Redesigning a nanobody against an anti-sigma factor antagonist

The target is an anti-sigma factor antagonist from Cyanophyceae; the sequence may be one domain of it.

Target sequence: MSVVVSTFQPMVIQPPETLDVSTAPVFQADLMAAIAASSADIWVDMAEVTSLDSAGLMALVTGLTRAQSLNREFYLCNVSSSARIVFELTQLDRIFAFKEESLPAKPLAA

Starting nanobody, numbered sequentially along the chain as shown: QVQLQESGGGLVQPGGSLRLSCAASGTLSINGLYGWYRQAPGKERELVASIDGDGNTLYAESVEGRFTISRDNVKNTLYLQMNSLKPEDTAMYYCRDILGGSWGQGTQVTVSS

Predicted complex (target, then binder):
């Protein structure tokens, strides 16, 4: 007998290649919608992100804060070596949880 | 990748109603997240409403109680029912596959006093 205990898949959202002042507002809105959508944990797939500034970091912090207020886990996944340095220099690596090699290889297409 | 096409925009008086439609070229994902965004001249594009496959919704505070987002999984169409329209609702309205990242081309809503 199989019982569906949980079909809880993480809500995977992917920021644009450049996560900066020009793209952060829409990404933050996307992120808030994803957090509101279900009780699933939030996985932010950073695989495509090659450029990250303070606006992009603030969008991520805002999402983290919101997810925490709803008692939801919030993970950054596939963070490049260069992006990881930005988190370390800002000491934001101390507040984010990073997933190593556990995220699905690609986000769901259409 | 799903292609999205909005329709239903137009000119309406304050207090009026419009229903926007967003036809998808393929199946709306049951695990997907879709929404309506809008952009007024000189302003950033902002989320208006979103809906997931379970029917959970989110609305911007400025439209709560006046707008209703819905999805028809048979017709693969996303709707935005806009009631009690105000001049500040004037904007280009865009349909978005939030997790997939695609946008429609937009439909103009103009609320003229």
């Amino acid at each position: 007998m199989s019982v569906v205990v949980s079909t809880f898949q993480p809500m995977v959202i992917q920021p644009p290649e450049t996560l900066d002042v020009s793209t952060a507002p829409v990404f933050q809105a996307d992120l808030m919608a994803a957090i509101a959508a279900s009780s699933a944990d939030i996985w932010v797939d950073m695989a495509e992100v090659t450029s990250l500034d303070s606006a992009g970091l603030m969008a991520l912090v805002t999402g983290l804060t919101r997810a925490q207020s709803l008692n939801r886990e919030f993970y950054l996944c596939n963070v490049s070596s260069s992006a990881r340095i930005v988190f370390e220099l800002t000491q934001l690596d101390r507040i984010f949880a990073f997933k190593e090699e556990s995220l699905p290889a690609k986000p769901l297409a259409a | 990748q799903v292609q999205l096409q909005e329709s239903g925009g137009g000119l309406v008086q304050p207090g009026g109603s419009l229903r926007l439609s967003c036809a998808a070229s393929g199946t709306l994902s049951i695990n997907g997240l879709y929404g309506w965004y809008r952009q007024a001249p000189g302003k950033e594009r902002e989320l208006v409403a979103s809906i997931d496959g379970d029917g959970n919704t989110l609305y911007a505070e400025s439209v709560e109680g006046r707008f209703t987002i819905s999805r028809d999984n048979v017709k693969n169409t996303l709707y935005l029912q806009m009631n009690s329209l105000k001049p500040e609702d004037t904007a280009m309205y865009y349909c978005r596959d939030i997790l997939g990242g695609s946008w429609g081309q937009g439909t103009q809503v103009t609320v003229s006093s």

The structures here are computed, and every reported effect rests on a structure prediction model's estimate of the interface, not on a measurement.

1. The first variant carries N31D in CDR1 and D52S in CDR2. It outperforms the starting design in silico, so both mutations are carried forward. In the start, N31 only grazes the target's Q9, and D31 makes no lasting contact at all. D52 lies against the target's A37, at the end of a helix; S52 stays there and adds a side-chain hydrogen bond to the A37 backbone. A small neutral side chain probably suits this alanine better than a charged one, though the two mutations are not separated. Nearby, L33 now also reaches A37, and L58 reaches M32.

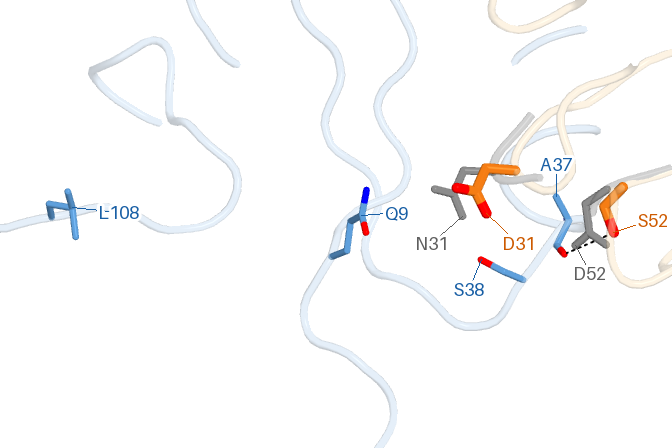
Close-up of N31D and D52S, with the old side chains in gray, the new ones in orange and the target's Q9, A37, S38 and L108 in blue. Only one of the repeated predictions is pictured each time, with dashes for its possible hydrogen bonds; some don't hold up in repeat predictions, and the text doesn't count them.

2. The next variant changes a single CDR3 residue, R96F. It underperforms the working design by a wide margin in silico, and R96 stays. In the working design, R96 forms a salt bridge with D30, an acidic residue on a target helix. With F96, the model does not settle on a placement, so there are no new contacts to read. The likely reason is charge: phenylalanine is bulky but neutral, and cannot pair with D30 as arginine does.

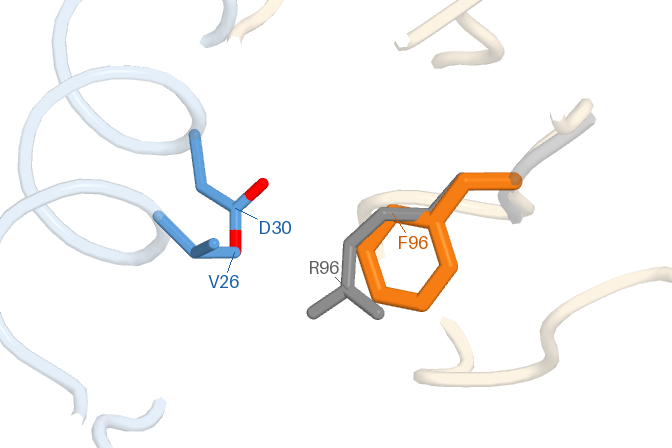
Close-up of R96F laid onto the earlier design's pose, near the target's V26 and D30.

3. L33F, in CDR1, is also tested alone. In silico this variant falls far short of the working design, which keeps its leucine. L33 sits against three small helix residues of the target, A33, A34 and A37. Once phenylalanine replaces it, the predicted placement becomes unreliable. Both side chains are nonpolar, so size is the more plausible problem: the larger aromatic ring may not fit where leucine does.

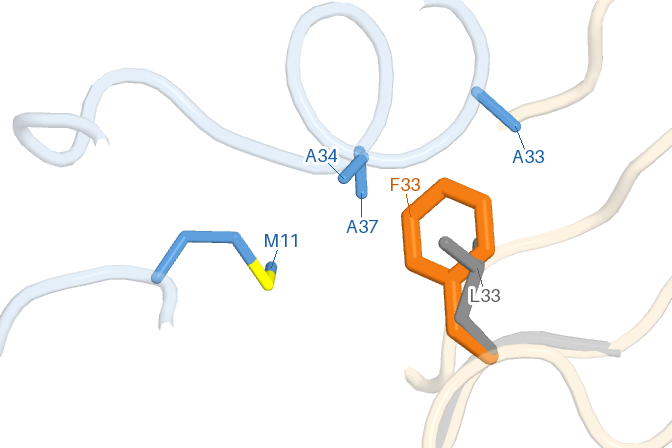
Close-up of L33F laid onto the earlier design's pose, with the target's M11, A33, A34 and A37.

4. This variant combines S50T and N56V in CDR2 with I98V in CDR3. It underperforms the working design heavily in silico, and none of the three is kept. S50 lightly touches the target's A33, N56 rests on A37 and hydrogen-bonds to its backbone through its side chain, and I98 lies against D30. The variant has no dependable pose in which to compare these contacts. Valine at 56 cannot make the asparagine's side-chain hydrogen bond, which may contribute, but the three changes cannot be told apart.

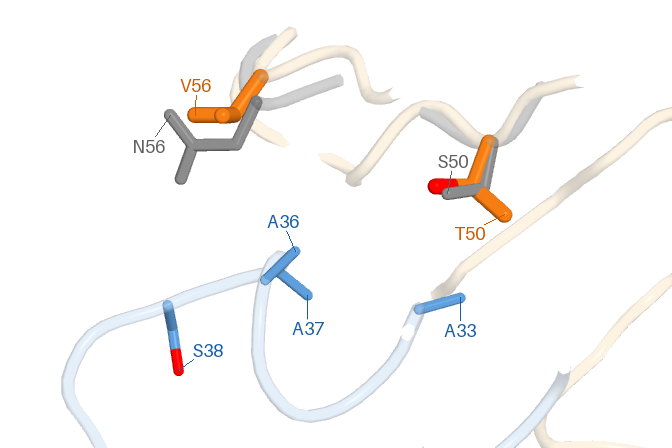
Close-up of S50T and N56V laid onto the earlier design's pose, with the target's A33, A36, A37 and S38.

5. Here two arginines come in together, N56R in CDR2 and I98R in CDR3. The variant is far weaker than the working design in silico, and both positions revert. N56 had been hydrogen-bonding to the backbone of the target's A37, while I98 sat against D30. Neither arginine can be placed with confidence. One possible reason is that R98 brings a second positive charge close to R96, which already pairs with D30, but the fault could equally lie with N56R.

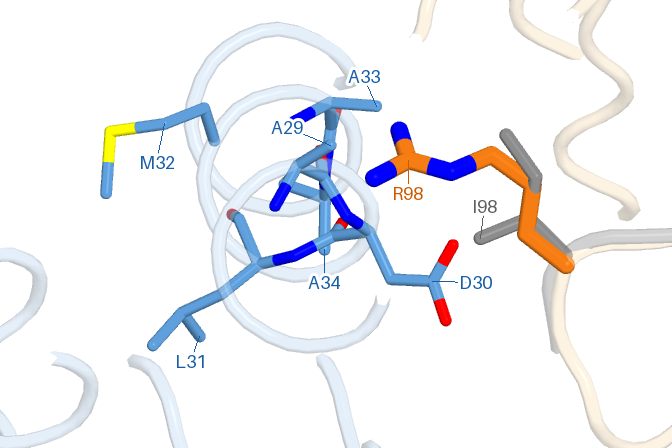
Close-up of I98R laid onto the earlier design's pose, with the target's A29, D30, L31, M32, A33 and A34.

6. G100R swaps the smallest residue for a long, charged one in CDR3. The variant outperforms the working design in silico, and R100 joins it. G100 makes no lasting contact with the target, while R100 only brushes L108. So slight a touch does not explain the gain, and the contacts offer no better reason. Because the mutation is made alone, though, the predicted improvement does belong to it.

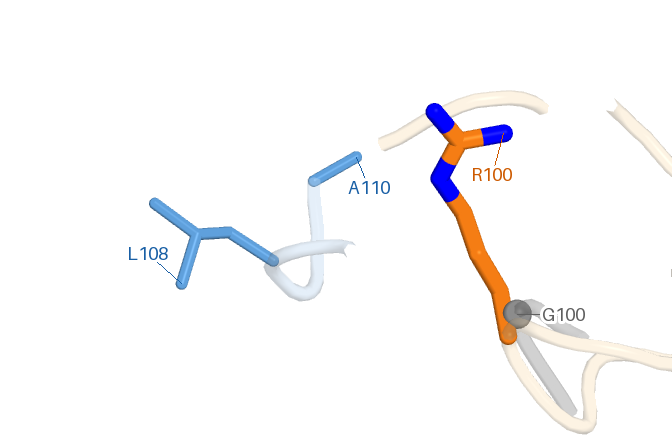
Close-up of G100R, with the target's L108 and A110.

7. Two neighboring CDR2 contacts change together in this variant, N56T and L58M. It underperforms the working design in silico, though not drastically, and both mutations are dropped. N56 loses its hydrogen bond to the A37 backbone, and T56 merely skims A36 and A37. L58 had covered the target's M32, A33 and A36; M58 keeps only A33. S52 also leaves A37, while Y37 gains A29 and a hydrogen bond to the D30 backbone, and R96 lies more closely on D30. The shorter threonine may reach the helix less well than asparagine, but M58 could share the blame.

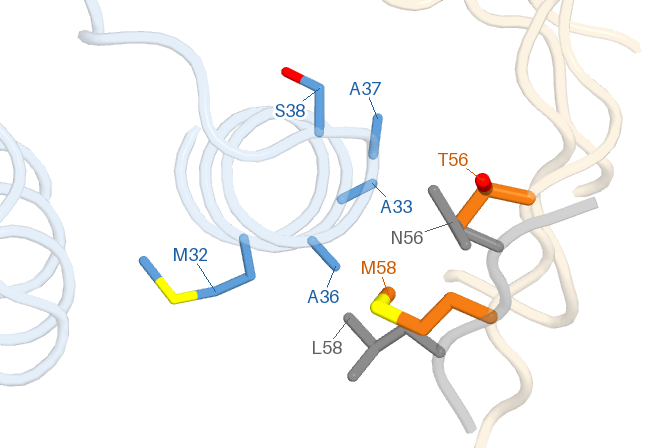
Close-up of N56T and L58M, with the target's M32, A33, A36, A37 and S38.

8. N56L in CDR2 is joined by R96A and I98V in CDR3. In silico the variant trails the working design by a wide margin, and all three residues revert. The originals supply a hydrogen bond to the A37 backbone (N56), a salt bridge with D30 (R96) and a nonpolar contact beside that same aspartate (I98). The modelled interface is too uncertain to show what replaces them. Alanine has no charge to offer D30, a likely part of the loss, although this combination cannot prove it.

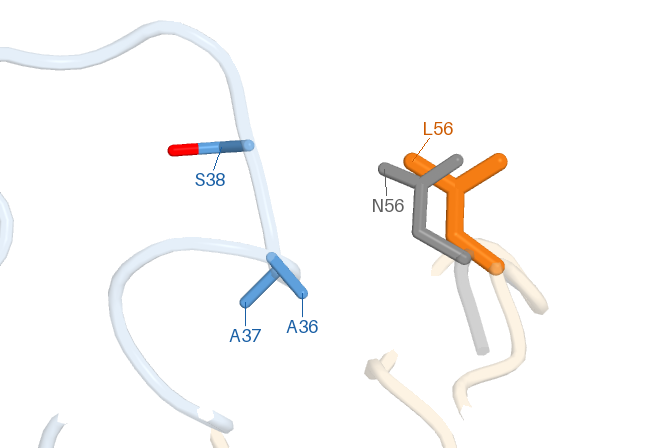
Close-up of N56L laid onto the earlier design's pose, with the target's A36, A37 and S38.

9. S52T in CDR2 is paired with R100V in CDR3. This variant, too, underperforms by a large margin in silico, leaving S52 and R100 in place. S52 touches the target's A37 and hydrogen-bonds to its backbone; R100 just grazes L108. The model finds no trustworthy arrangement for the pair. Threonine keeps serine's hydroxyl and valine removes a charge that had little contact, so the known contacts do not account for so large a drop, nor show which mutation causes it.

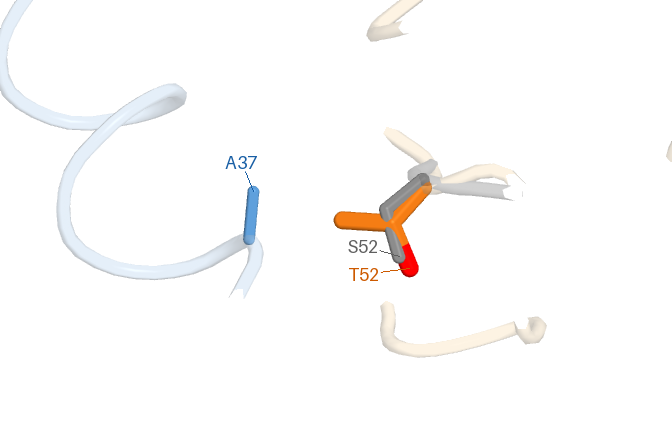
Close-up of S52T laid onto the earlier design's pose, with the target's A37.

10. Three contact residues change at once: L33M in CDR1, N56S in CDR2 and R96Y in CDR3. The variant scores far below the working design in silico, and nothing is carried forward. The nanobody is now modelled on a different part of the target. M33 lies against Q91, L92 and I95 instead of the alanines, S56 lightly meets L89, and Y96 sits on T65 and hydrogen-bonds to Q68. Tyrosine cannot replace arginine's salt bridge with D30, which may help explain why the original site is abandoned, but the other two changes may matter as well.

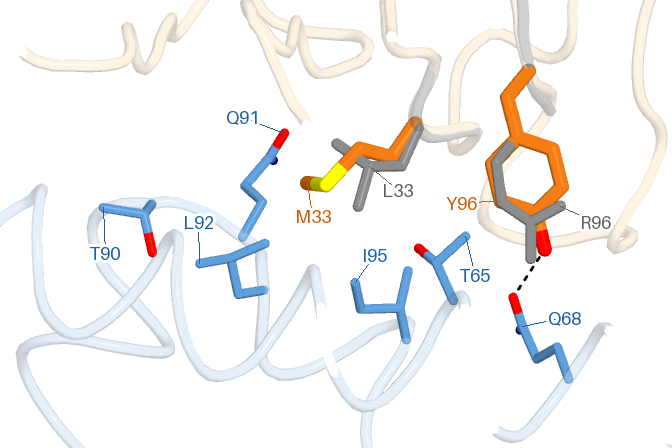
Close-up of L33M and R96Y, with the old binder laid onto the new pose, near the target's T65, Q68, T90, Q91, L92 and I95.

11. S50N is a lone mutation in CDR2. It underperforms the working design by a wide margin in silico, so S50 remains. That serine has only a faint contact with the target's A33, and N50 has no lasting one, yet the whole pose shifts. S52 loses A37, and E44 leaves P25. L99 gains V12, I13 and a backbone-to-backbone hydrogen bond with Q14, but these do not rescue the prediction. Asparagine is larger than serine, so a likely reading is that this position has little room to spare.

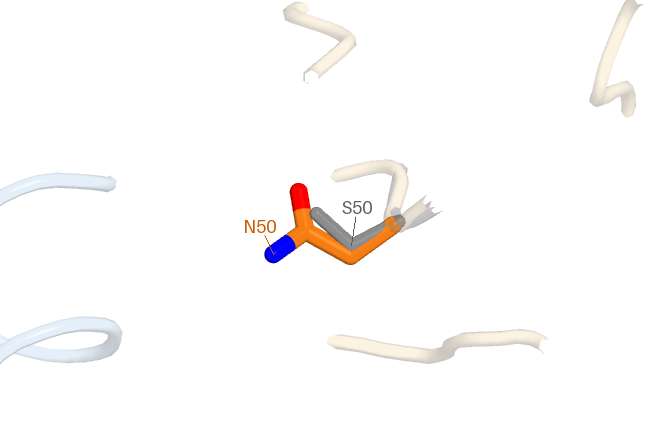
Close-up of S50N, with the old binder laid onto the new pose and no target residue close enough to be drawn.

12. L58K puts a charged residue into CDR2, again as a single change. In silico the variant performs about level with the working design, which keeps L58. The leucine touches M32, A33 and A36 of the target, whereas K58 retains only A36. S52 and N56 lose their contact with A37, while Y37 gains V26 and A29 and a hydrogen bond to the V26 backbone. Lysine's long carbon chain may let it stay against A36 despite its charge, and the gains around Y37 may offset the losses.

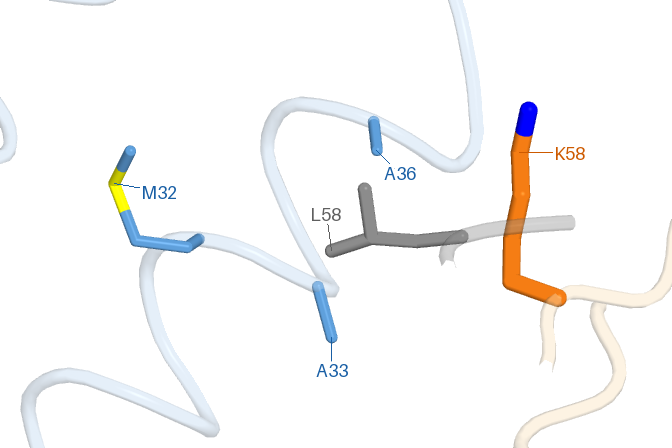
Close-up of L58K, with the target's M32, A33 and A36.

13. This variant brings together L33Y in CDR1 with I98F and R100N in CDR3. It is much poorer than the working design in silico, and all three are rejected. L33 had rested on A33, A34 and A37, I98 on D30, and R100 had barely met L108. No pose is reliable enough to reveal the new contacts. Tyrosine, like the phenylalanine tried earlier at 33, may be too large for the space leucine fills, but the other two mutations could also be responsible.

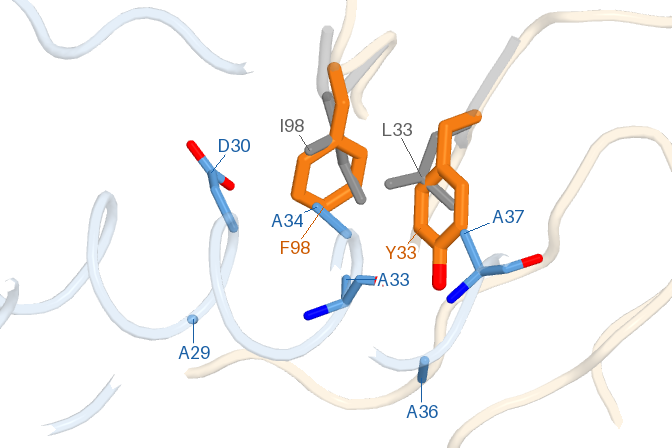
Close-up of L33Y and I98F laid onto the earlier design's pose, with the target's A29, D30, A33, A34, A36 and A37.

14. D31Y in CDR1, S52D in CDR2 and G101N in CDR3 are made together. The variant underperforms the working design by a large margin in silico, and D31, S52 and G101 are retained. Y31 does gain a contact, with L108 of the target. D52 still touches A37 but loses serine's hydrogen bond to its backbone, and L33 no longer reaches A37. G101 makes no lasting contact before or after the change. Restoring a negative charge beside a nonpolar alanine is a plausible cost, though not one this combination isolates.

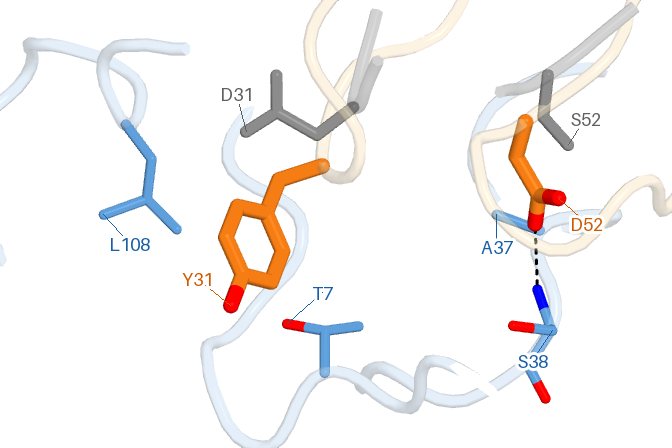
Close-up of D31Y and S52D, with the target's T7, A37, S38 and L108.

15. S50F and L58V in CDR2 accompany R96S in CDR3. In silico the variant does far worse than the working design, which is left unchanged. S50 sits lightly by A33, L58 covers M32, A33 and A36, and R96 holds its salt bridge with D30. The prediction gives no firm position for their replacements. Serine at 96 carries no charge to pair with the aspartate, a probable weakness, while the bulky F50 may add another.

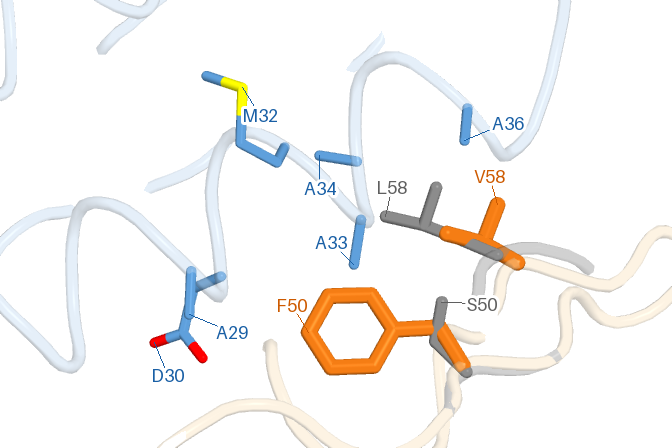
Close-up of S50F and L58V laid onto the earlier design's pose, with the target's A29, D30, M32, A33, A34 and A36.

16. S52P in CDR2 comes with I98M and R100K in CDR3. This variant outperforms the working design in silico, and all three mutations are adopted. P52 still rests on A37 but gives up serine's hydrogen bond, M98 stays against D30 as I98 did, and K100 lightly touches Q14 instead of L108. Y37 gains V26, A29 and a hydrogen bond to the V26 backbone; L33 loses A37 and E44 loses P25. All three replacements keep the broad character of the old side chains, neutral at 52, nonpolar at 98 and positive at 100, which may be why they are tolerated. The source of the gain is not isolated.

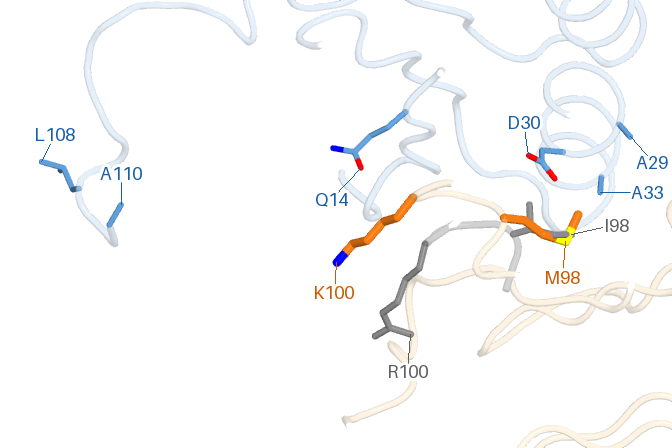
Close-up of I98M and R100K, with the target's Q14, A29, D30, A33, L108 and A110.

This last variant is the best design overall, and in silico it outperforms the start by a wide margin. It differs by N31D, D52P, I98M and G100K.

Final design: QVQLQESGGGLVQPGGSLRLSCAASGTLSIDGLYGWYRQAPGKERELVASIPGDGNTLYAESVEGRFTISRDNVKNTLYLQMNSLKPEDTAMYYCRDMLKGSWGQGTQVTVSS

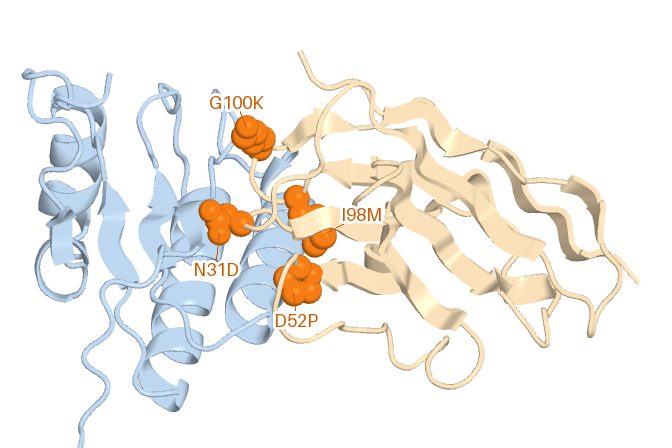
The whole final complex, with the target in pale blue, the binder in pale orange and the side chains that differ from the start as orange spheres.

What this target wants, as far as the predictions show, is a nanobody that pairs a positive charge with D30 and lays modest side chains along the helix alanines. Position 96 favors arginine: phenylalanine alone is heavily penalized, and alanine, tyrosine and serine appear only in failing combinations. Position 33 favors leucine against A33 and A34; phenylalanine alone fails, as do the groups containing tyrosine or methionine. Position 50 favors small serine, since asparagine alone is costly and threonine and phenylalanine occur only in failing groups.

Other lessons are less certain. At 52, a small neutral residue such as serine or proline looks preferable to aspartate, though threonine sits in a failing pair. N56, with its polar side chain near A36 and A37, seems worth keeping, but no replacement is tested alone. Position 98 accepts isoleucine or methionine, while valine, phenylalanine and arginine occur only in failing groups. Position 58 is more forgiving, as lysine alone matches leucine. At 100, arginine alone helps and lysine belongs to an improving group, for reasons the contacts leave open.

Y37, L99 and W103 are never mutated, but they contribute aromatic and nonpolar contacts, with L99 covering M11, V12 and I13 on a target strand. The predictions therefore favor keeping these residues, and avoiding a lost charge at 96, added bulk at 33 or 50, and a negative charge at 52.